User: The target is Prp, a ribosomal processing cysteine protease from Acidaminococcaceae, and the binder is a nanobody.

Target sequence: MITIDLYRNHKGEITGFRSQGHAGDAPAGESVICAWVSAATQMALVGLEQQLKYPVDYQVDQDKGVLQVTLQRTPDIKTQTLLGSMETVLYQLAEQCPQDVRIREHGGEMNV

Starting nanobody: EVQLVESGGGLVQAGGSLRLSCVASGINANLDKMAWYRQPPGNERDWVATIIGKYITDADSVKGRFTVSRDNAKNTLYLQMNSLEPEDTATYYCWDRGDYIWGQGTLVTVSS

Co-folded model of the target and the binder:
């Protein structure tokens, strides 16, 4: 099971995400689901960090299969285009493969 | 402009049930990508459940007790809440994830 955590502010804008785990019963390296999740999440990170040069904090733990990304500045239309596209693809995958991908939402981390 | 109006909140005894409604109105209103959140008094807003297409994901704290459904003919999203506990006391919000629109909230109070 791959678990995707989406973090949002009070406006519903995506402020970060975490991907953790491995898909299904398929042997390692043969899962289309893992490849799909990796492509969506890596494209968002590359778009934020390399194309937009947007300040992000990210952590990778290859042993645990973890990628975590957090925006370090107030979201804008460019960040939400990237993260909203990632979210849309991940939800489409979860709808197609609900036994392999679970999405969780986290809202309102700060009440300021 | 899309608008969301929640209703069905009130005072209920522990172990009771309530059905919340969220009516969407406005040009291009639809219920394809919707969520329920709640904000307990003095606390941050917590995710309750999300429905996108046919995919439903819910928080562990409400799993098995709350059921999300929609009636597209009435442009209405529902949250059926069963086996209510005092910890379920909160203002409940519906959220249109596609348009980033929040409702005004409906208060649910669960007494012991």

Where on the target does the nanobody sit?

Expert: Every structure and effect here is predicted, and none comes from a measurement. Numbering is sequential along each chain, with no antibody scheme. The site spans a target helix bearing E87, Y91 and E95, a strand including R102 to E105, and the region around R8 and G12. The nanobody's CDR2 lies against the helix and strand, CDR3 reaches the helix and the R8 region, and framework W47 rests on target R104 and E105. Each round edits the best design so far, called the parent sequence.

User: Round 1 changes K to R at position 54 and R to D at position 97. The backbone of K54 hydrogen bonds to target E95, while R97 forms salt bridges with target E87 and E105, touches Y91 and sits near R8. Would the pair be a gain or a loss for binding?

Expert: A predicted loss, so the parent sequence stays. No reliable binding pose emerges. An aspartate facing two glutamates plausibly causes repulsion, though the two edits cannot be judged separately.

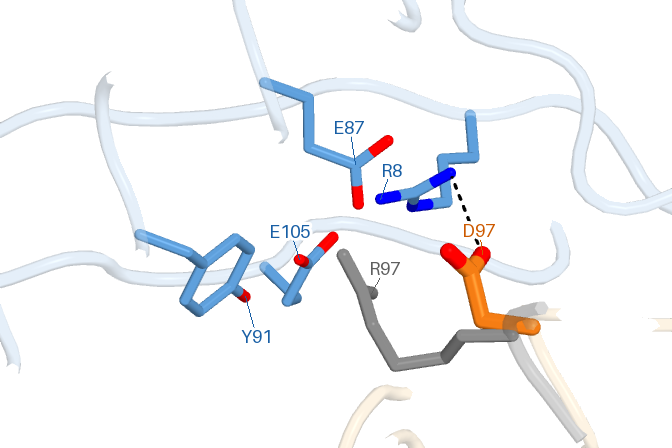
R to D at position 97 beside target R8, E87, Y91 and E105, with the old side chain gray, the new one orange and target residues blue. The close-ups each come from a single predicted structure, whose polar contacts are dashed; the text counts only contacts that most of the models share.

User: Round 2 changes K to W at position 33, in CDR1, where the lysine only grazes target T88. Does this variant retain less affinity than the parent sequence?

Expert: Yes, it is predicted to retain far less, and it is dropped. Its placement is uncertain, so contacts cannot explain the loss.

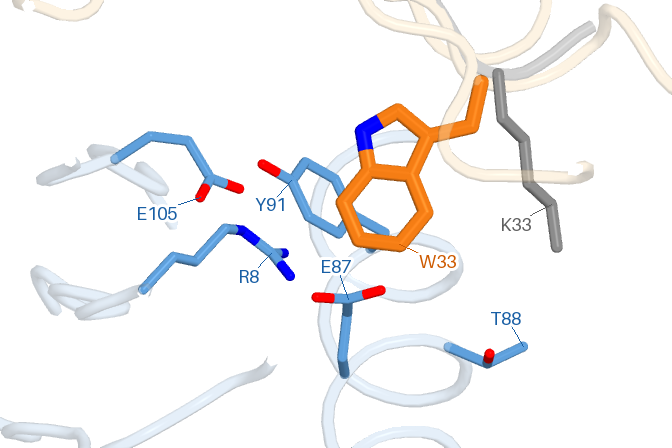
K to W at position 33, overlaid on the parent's pose, near target E87, T88 and Y91.

User: Round 3 changes T to L at position 50 and D to E at position 58. T50 rests against target Y91, and the backbone of D58 hydrogen bonds to target R102. Do these edits impair binding?

Expert: Yes, predicted binding is badly impaired, and neither is kept. The variant finds no convincing fit. Leucine may be too bulky beside target Y91, but the other edit could contribute.

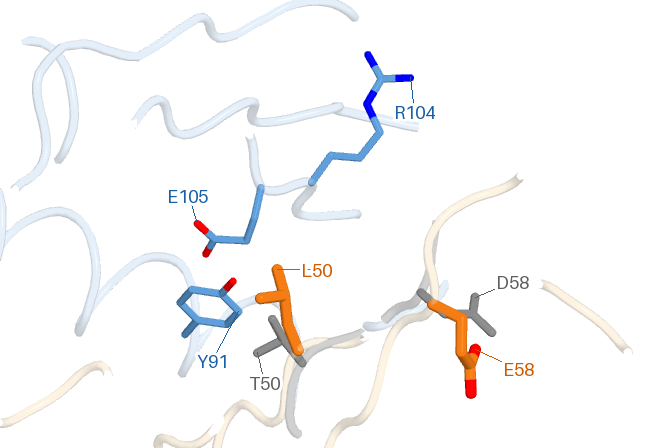
T to L at position 50 and D to E at position 58, overlaid on the parent's pose, with target Y91, R104 and E105.

User: Round 4 changes T to P at position 50, the same neighbor of target Y91. Explain briefly how that changes binding.

Expert: It sharply erodes predicted binding and is discarded. There is no dependable pose. Proline removes both a hydroxyl and a backbone hydrogen bond donor, which may distort the start of CDR2.

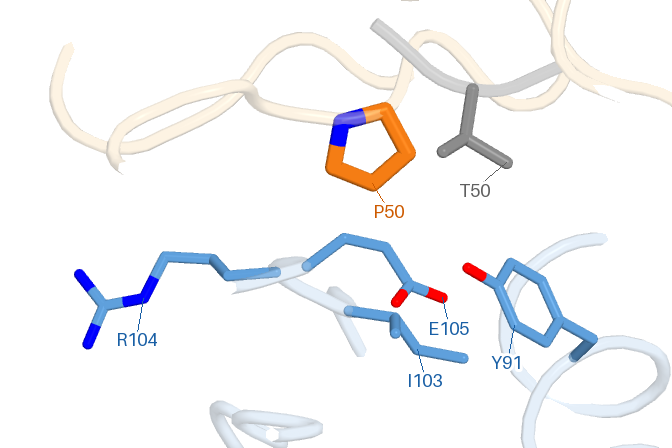
T to P at position 50, with target Y91, I103, R104 and E105.

User: Round 5 changes I to Y at position 52 and T to E at position 57, both in CDR2. I52 touches target Y91, and T57 hydrogen bonds to the backbone of target I103. Does this strengthen the nanobody's hold?

Expert: Yes, it greatly strengthens predicted binding, and this becomes the parent sequence. Y52 still lies against target Y91, while E57 leans on target R102 and forms a salt bridge with it. Binder D58 loses its backbone bond to that arginine. Aromatic packing and the new charge pair may both help, but their shares are unknown.

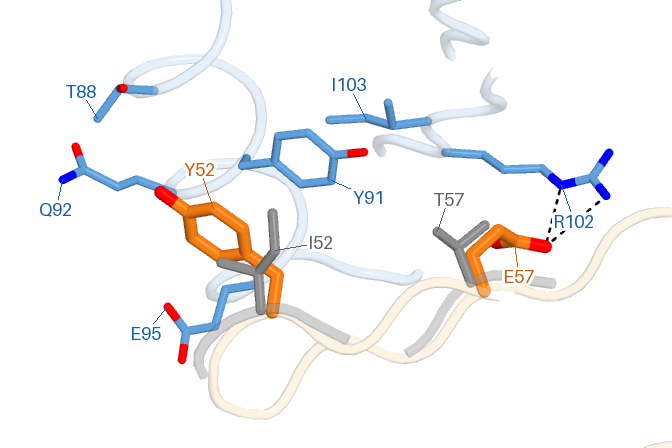
I to Y at position 52 and T to E at position 57, with target Y91, Q92, E95, R102 and I103.

User: Round 6 changes Y to F at position 100, a CDR3 residue touching target G12. What's the binding verdict?

Expert: Favorable: stronger predicted binding, so F100 is carried forward. It contacts target K11, G12 and E13, and binder W102 gains a hydrogen bond to the backbone of K11. Shedding the hydroxyl probably lets the ring settle closer to this loop.

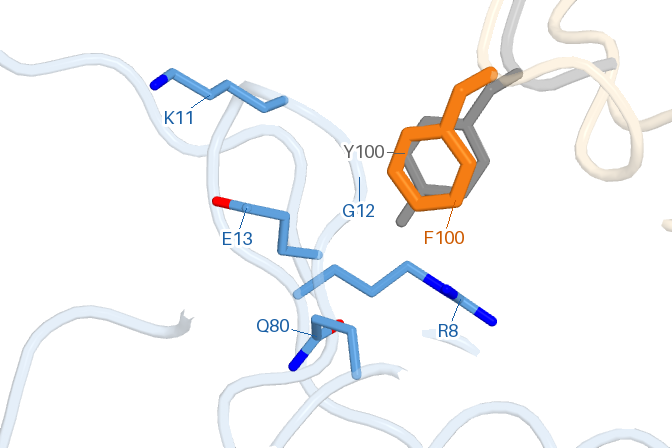
Y to F at position 100, with target R8, K11, G12 and E13.

User: Round 7 changes T to R at position 50, which still touches target Y91. Would that be a gain or a loss?

Expert: A large predicted loss, so threonine stays. The complex is poorly defined. Together with the leucine and proline variants, this suggests a tight spot that suits a small residue with an ordinary backbone.

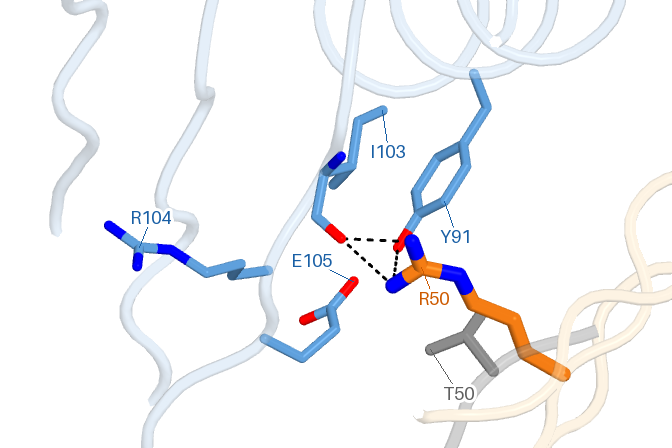
T to R at position 50, with target Y91, I103, R104 and E105.

User: Round 8 changes W to H at position 95, in CDR3, where tryptophan lies against target R8 and G12. Does the variant retain less affinity?

Expert: Yes, it is expected to retain less, and W95 stays. Histidine makes no lasting target contact. Binder Y52 picks up target Q92, but F100 loses target G12 and E13, and W102 loses its bond to target K11. The larger ring seems to support this whole patch.

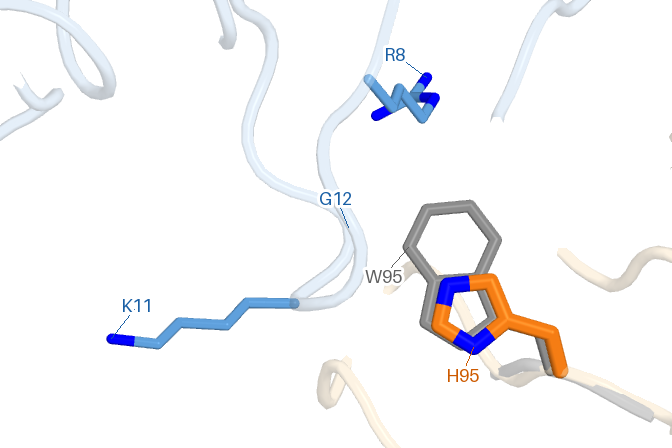
W to H at position 95, with target R8, K11 and G12.

User: Round 9 changes K to W at position 33 and I to K at position 56. Neither old residue consistently touches the target in this parent sequence. Do the edits impair binding?

Expert: No, they improve predicted binding, and both are kept. W33 lies across target E87, T88 and Y91, K56 makes no persistent contact, and binder Y52 gains target Q92 and E95. The same tryptophan is harmful in round 2, so context matters. Perhaps Y52 now helps seat it on the helix, or K56 acts indirectly.

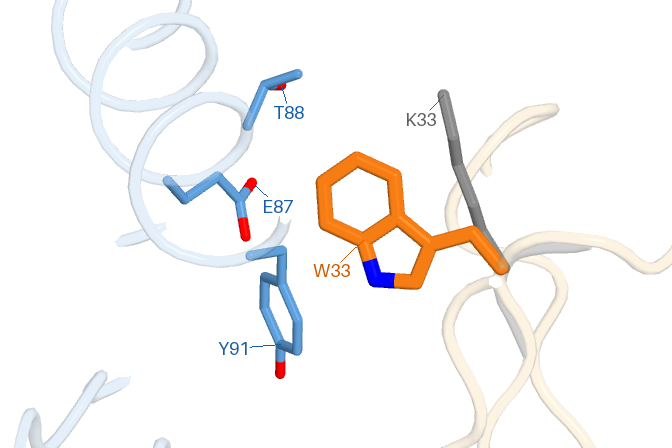
K to W at position 33, with target E87, T88 and Y91.

User: Round 10 changes K to S at position 54 and R to K at position 97. K54 touches target E95 and bonds to it through the backbone, while R97 pairs with target E87 near R8. How does binding change?

Expert: Predicted binding erodes severely, so the parent sequence stands. No trustworthy pose appears. Lysine keeps the charge but may miss the reach and bonding geometry of arginine, although the serine could also be responsible.

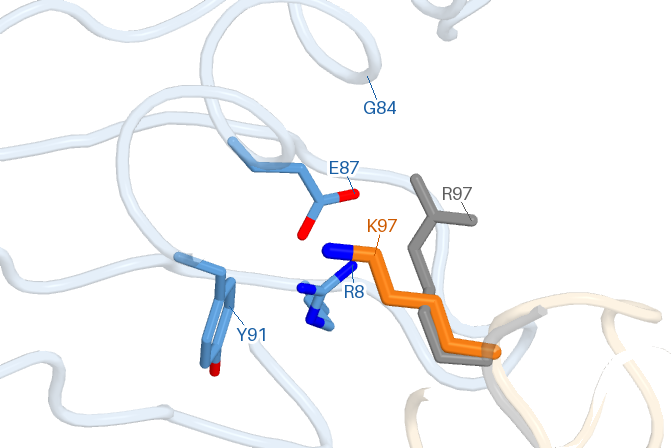
R to K at position 97, overlaid on the parent's pose, with target R8, G84, E87 and Y91.

User: Round 11 changes G to N at position 53 and Y to N at position 55. G53 brushes target E95. Y55 contacts target Y91, A94, E95 and P98 and hydrogen bonds to the backbone of I103. Does this strengthen the hold?

Expert: No, modelled binding gets much weaker, and both edits are dropped. The nanobody has no clear placement. Losing a tyrosine that links the target's helix and strand is a likely cause, though it is not tested alone.

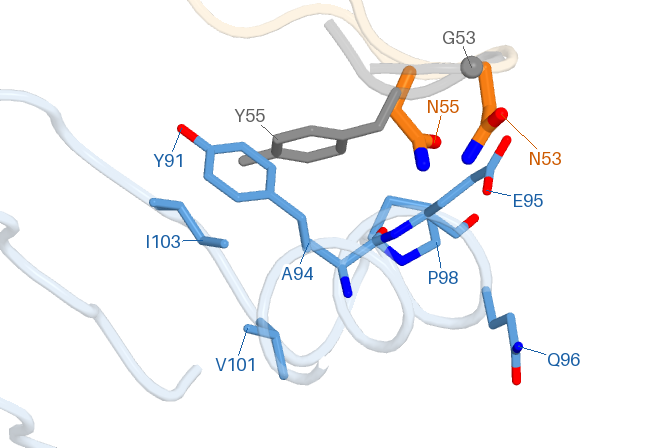
G to N at position 53 and Y to N at position 55, overlaid on the parent's pose, with target Y91, A94, E95, P98 and I103.

User: Round 12 changes Y to E at position 52, whose ring covers target Y91, Q92 and E95. What's the verdict?

Expert: Unfavorable: far weaker predicted binding, so Y52 remains. The pose is unresolved. Glutamate removes the aromatic surface and may also be repelled by target E95.

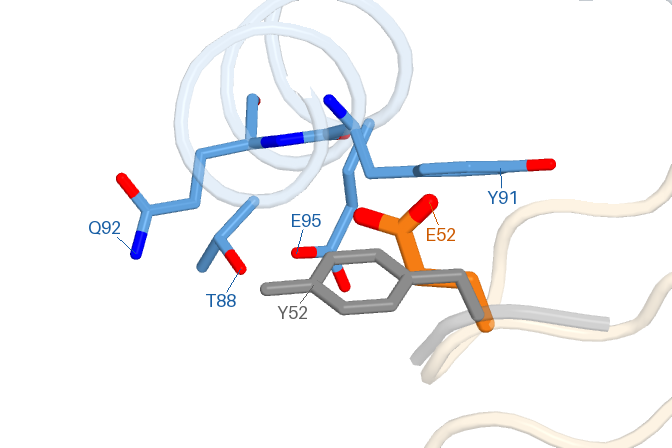
Y to E at position 52, overlaid on the parent's pose, with target T88, Y91, Q92 and E95.

User: Round 13 changes G to Q at position 53, where glycine only skims target E95. Is that a gain or a loss?

Expert: Neither one: predicted binding is about the same, and the parent sequence keeps glycine. Q53 rests on target E95 and binder E44 reaches target G108, but binder K54 loses its backbone bond to E95. These changes may cancel out.

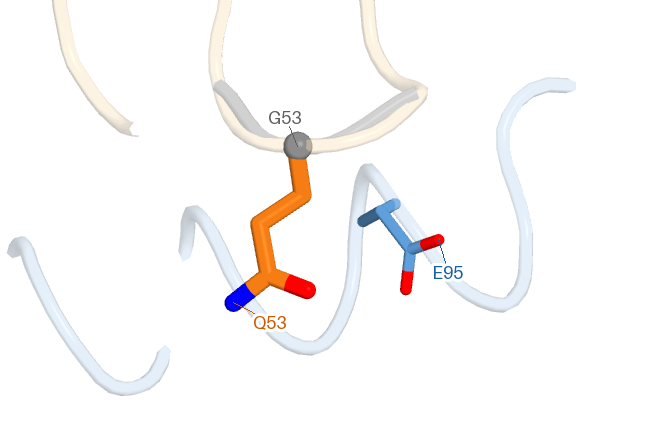
G to Q at position 53, with target E95.

User: Round 14 changes Y to N at position 52, again replacing the ring on target Y91, Q92 and E95. Does this variant retain less affinity?

Expert: Yes, far less by prediction, and it is set aside. N52 hardly reaches target Y91 and E95. Binder R97 adds packing against target E87, but F100 comes away from the target's K11 to E13 loop. Since a neutral replacement also fares badly, the missing ring probably matters more than charge.

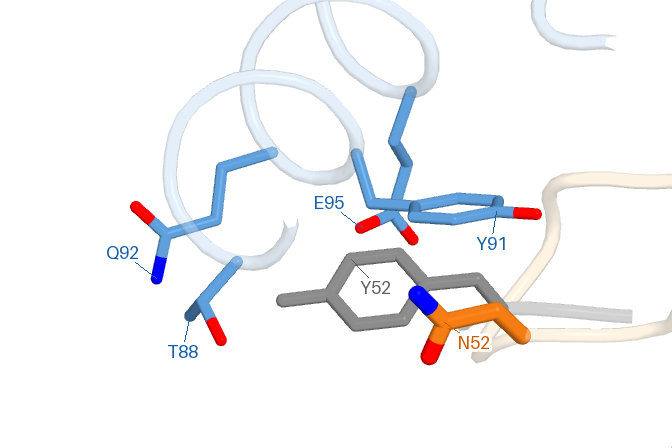
Y to N at position 52, with target T88, Y91, Q92 and E95.

User: Round 15 changes W to Y at position 33 and W to D at position 95. W33 covers target E87, T88 and Y91, and W95 meets target R8 and G12. Does this impair binding?

Expert: Yes, computed binding is heavily impaired, and both tryptophans stay. No reliable pose results. Round 8 suggests that losing W95 contributes, while the effect of Y33 alone is unknown.

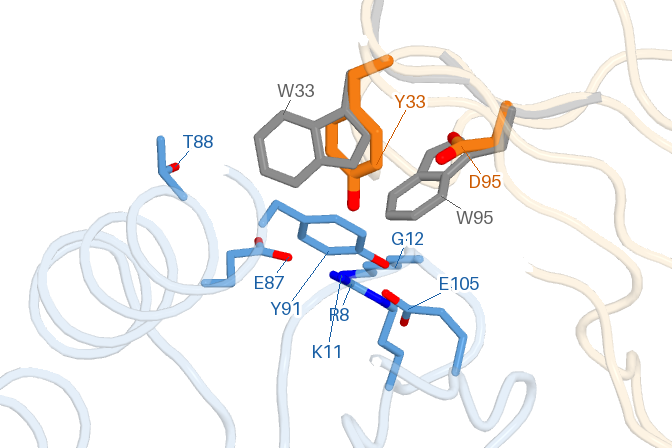
W to Y at position 33 and W to D at position 95, overlaid on the parent's pose, with target R8, G12, E87, T88 and Y91.

User: Round 16 changes T to I at position 50 and Y to F at position 55. Both old residues touch target Y91, and Y55 also meets target A94, E95 and P98 and bonds to the I103 backbone. Explain briefly what happens to binding.

Expert: Predicted binding erodes steeply, and neither edit is kept. The bound arrangement is uncertain. Each edit removes a hydroxyl: phenylalanine cannot make the tyrosine's hydrogen bond, and isoleucine may crowd target Y91. Either could account for the loss.

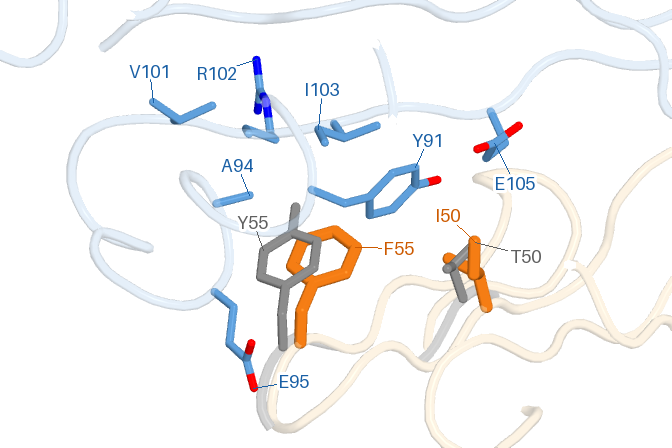
T to I at position 50 and Y to F at position 55, with target Y91, A94, E95 and I103.

User: Round 17 changes R to Y at position 97, where arginine forms a salt bridge with target E87 close to the positive R8. Does that strengthen the hold?

Expert: No, predicted binding gets far weaker, so R97 stays. The variant cannot be placed with confidence. Losing the salt bridge probably outweighs any relief from repulsion by target R8.

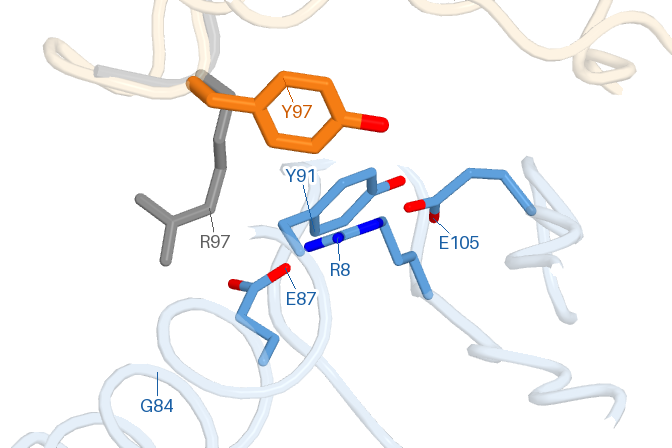
R to Y at position 97, overlaid on the parent's pose, with target R8, E87, Y91 and E105.

User: Round 18 changes R to N at position 97, the same partner of target E87. What's the binding verdict?

Expert: Unfavorable: much weaker predicted binding, and the parent sequence is unchanged. Again no pose is convincing. Asparagine is polar, but short and uncharged, so it presumably cannot replace the pairing with target E87.

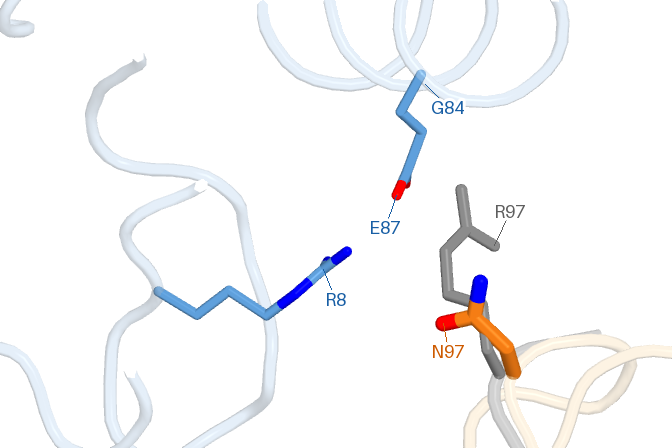
R to N at position 97, overlaid on the parent's pose, with target R8, G84 and E87.

User: Round 19 changes M to V at position 34, a CDR1 residue with no regular target contact. Would that be a gain or a loss?

Expert: A predicted gain, and V34 is kept. Valine has no regular target contact either, so direct contacts do not explain it. This position usually points into the nanobody's core, and it might influence how neighboring W33 is held.

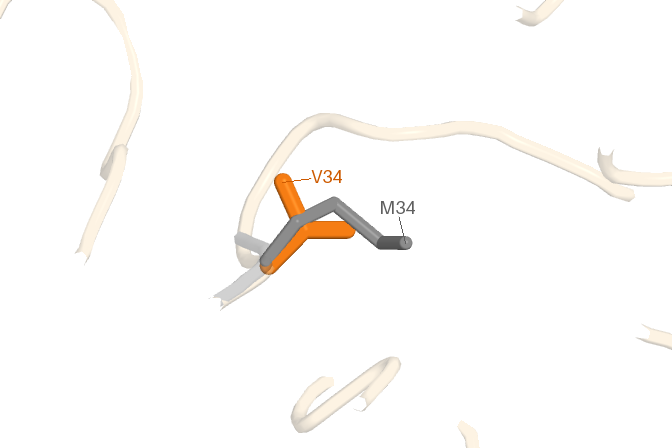
M to V at position 34, with no target residue close enough to draw.

User: Which design is best overall?

Expert: The best is the round 19 design: EVQLVESGGGLVQAGGSLRLSCVASGINANLDWVAWYRQPPGNERDWVATIYGKYKEDADSVKGRFTVSRDNAKNTLYLQMNSLEPEDTATYYCWDRGDFIWGQGTLVTVSS

It differs from the start by W33, V34, Y52, K56, E57 and F100. It is predicted to bind far better, with a confidently modelled interface.

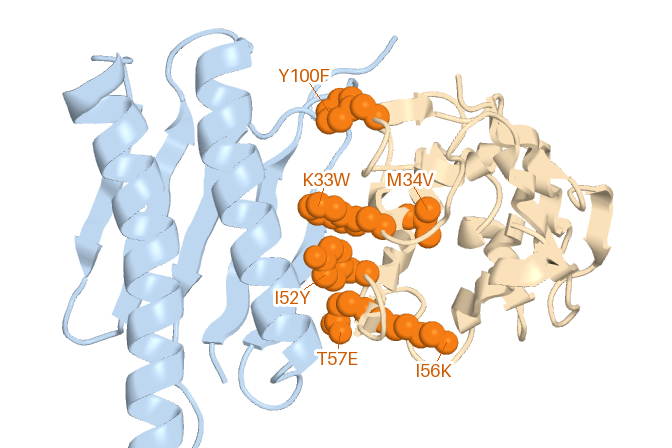
The whole final complex, with the target pale blue, the binder pale orange and side chains that differ from the start as orange spheres.

User: What does this target want from a binder?

Expert: The predictions favor aromatic side chains around the target helix at Y91. Binder W33, Y52 and Y55 supply them, with Y55 also bonding to the backbone of target I103 and a small threonine fitting at position 50. W33 is favored only in combination with other edits. At the target's R8 to E13 region, the preference is for a large ring at binder position 95 and phenylalanine over tyrosine at 100.

Charge pairs flank this packing: binder R97 meets target E87, and binder E57 and D60 meet target R102. Away from the contact surface, valine is favored over methionine at binder position 34, while at the edge position 53 tolerates glutamine.

The predictions argue against larger residues or proline at binder position 50, smaller polar residues at 52 or 95, and each replacement tried for R97. They also favor keeping Y55, although that evidence comes only from paired edits.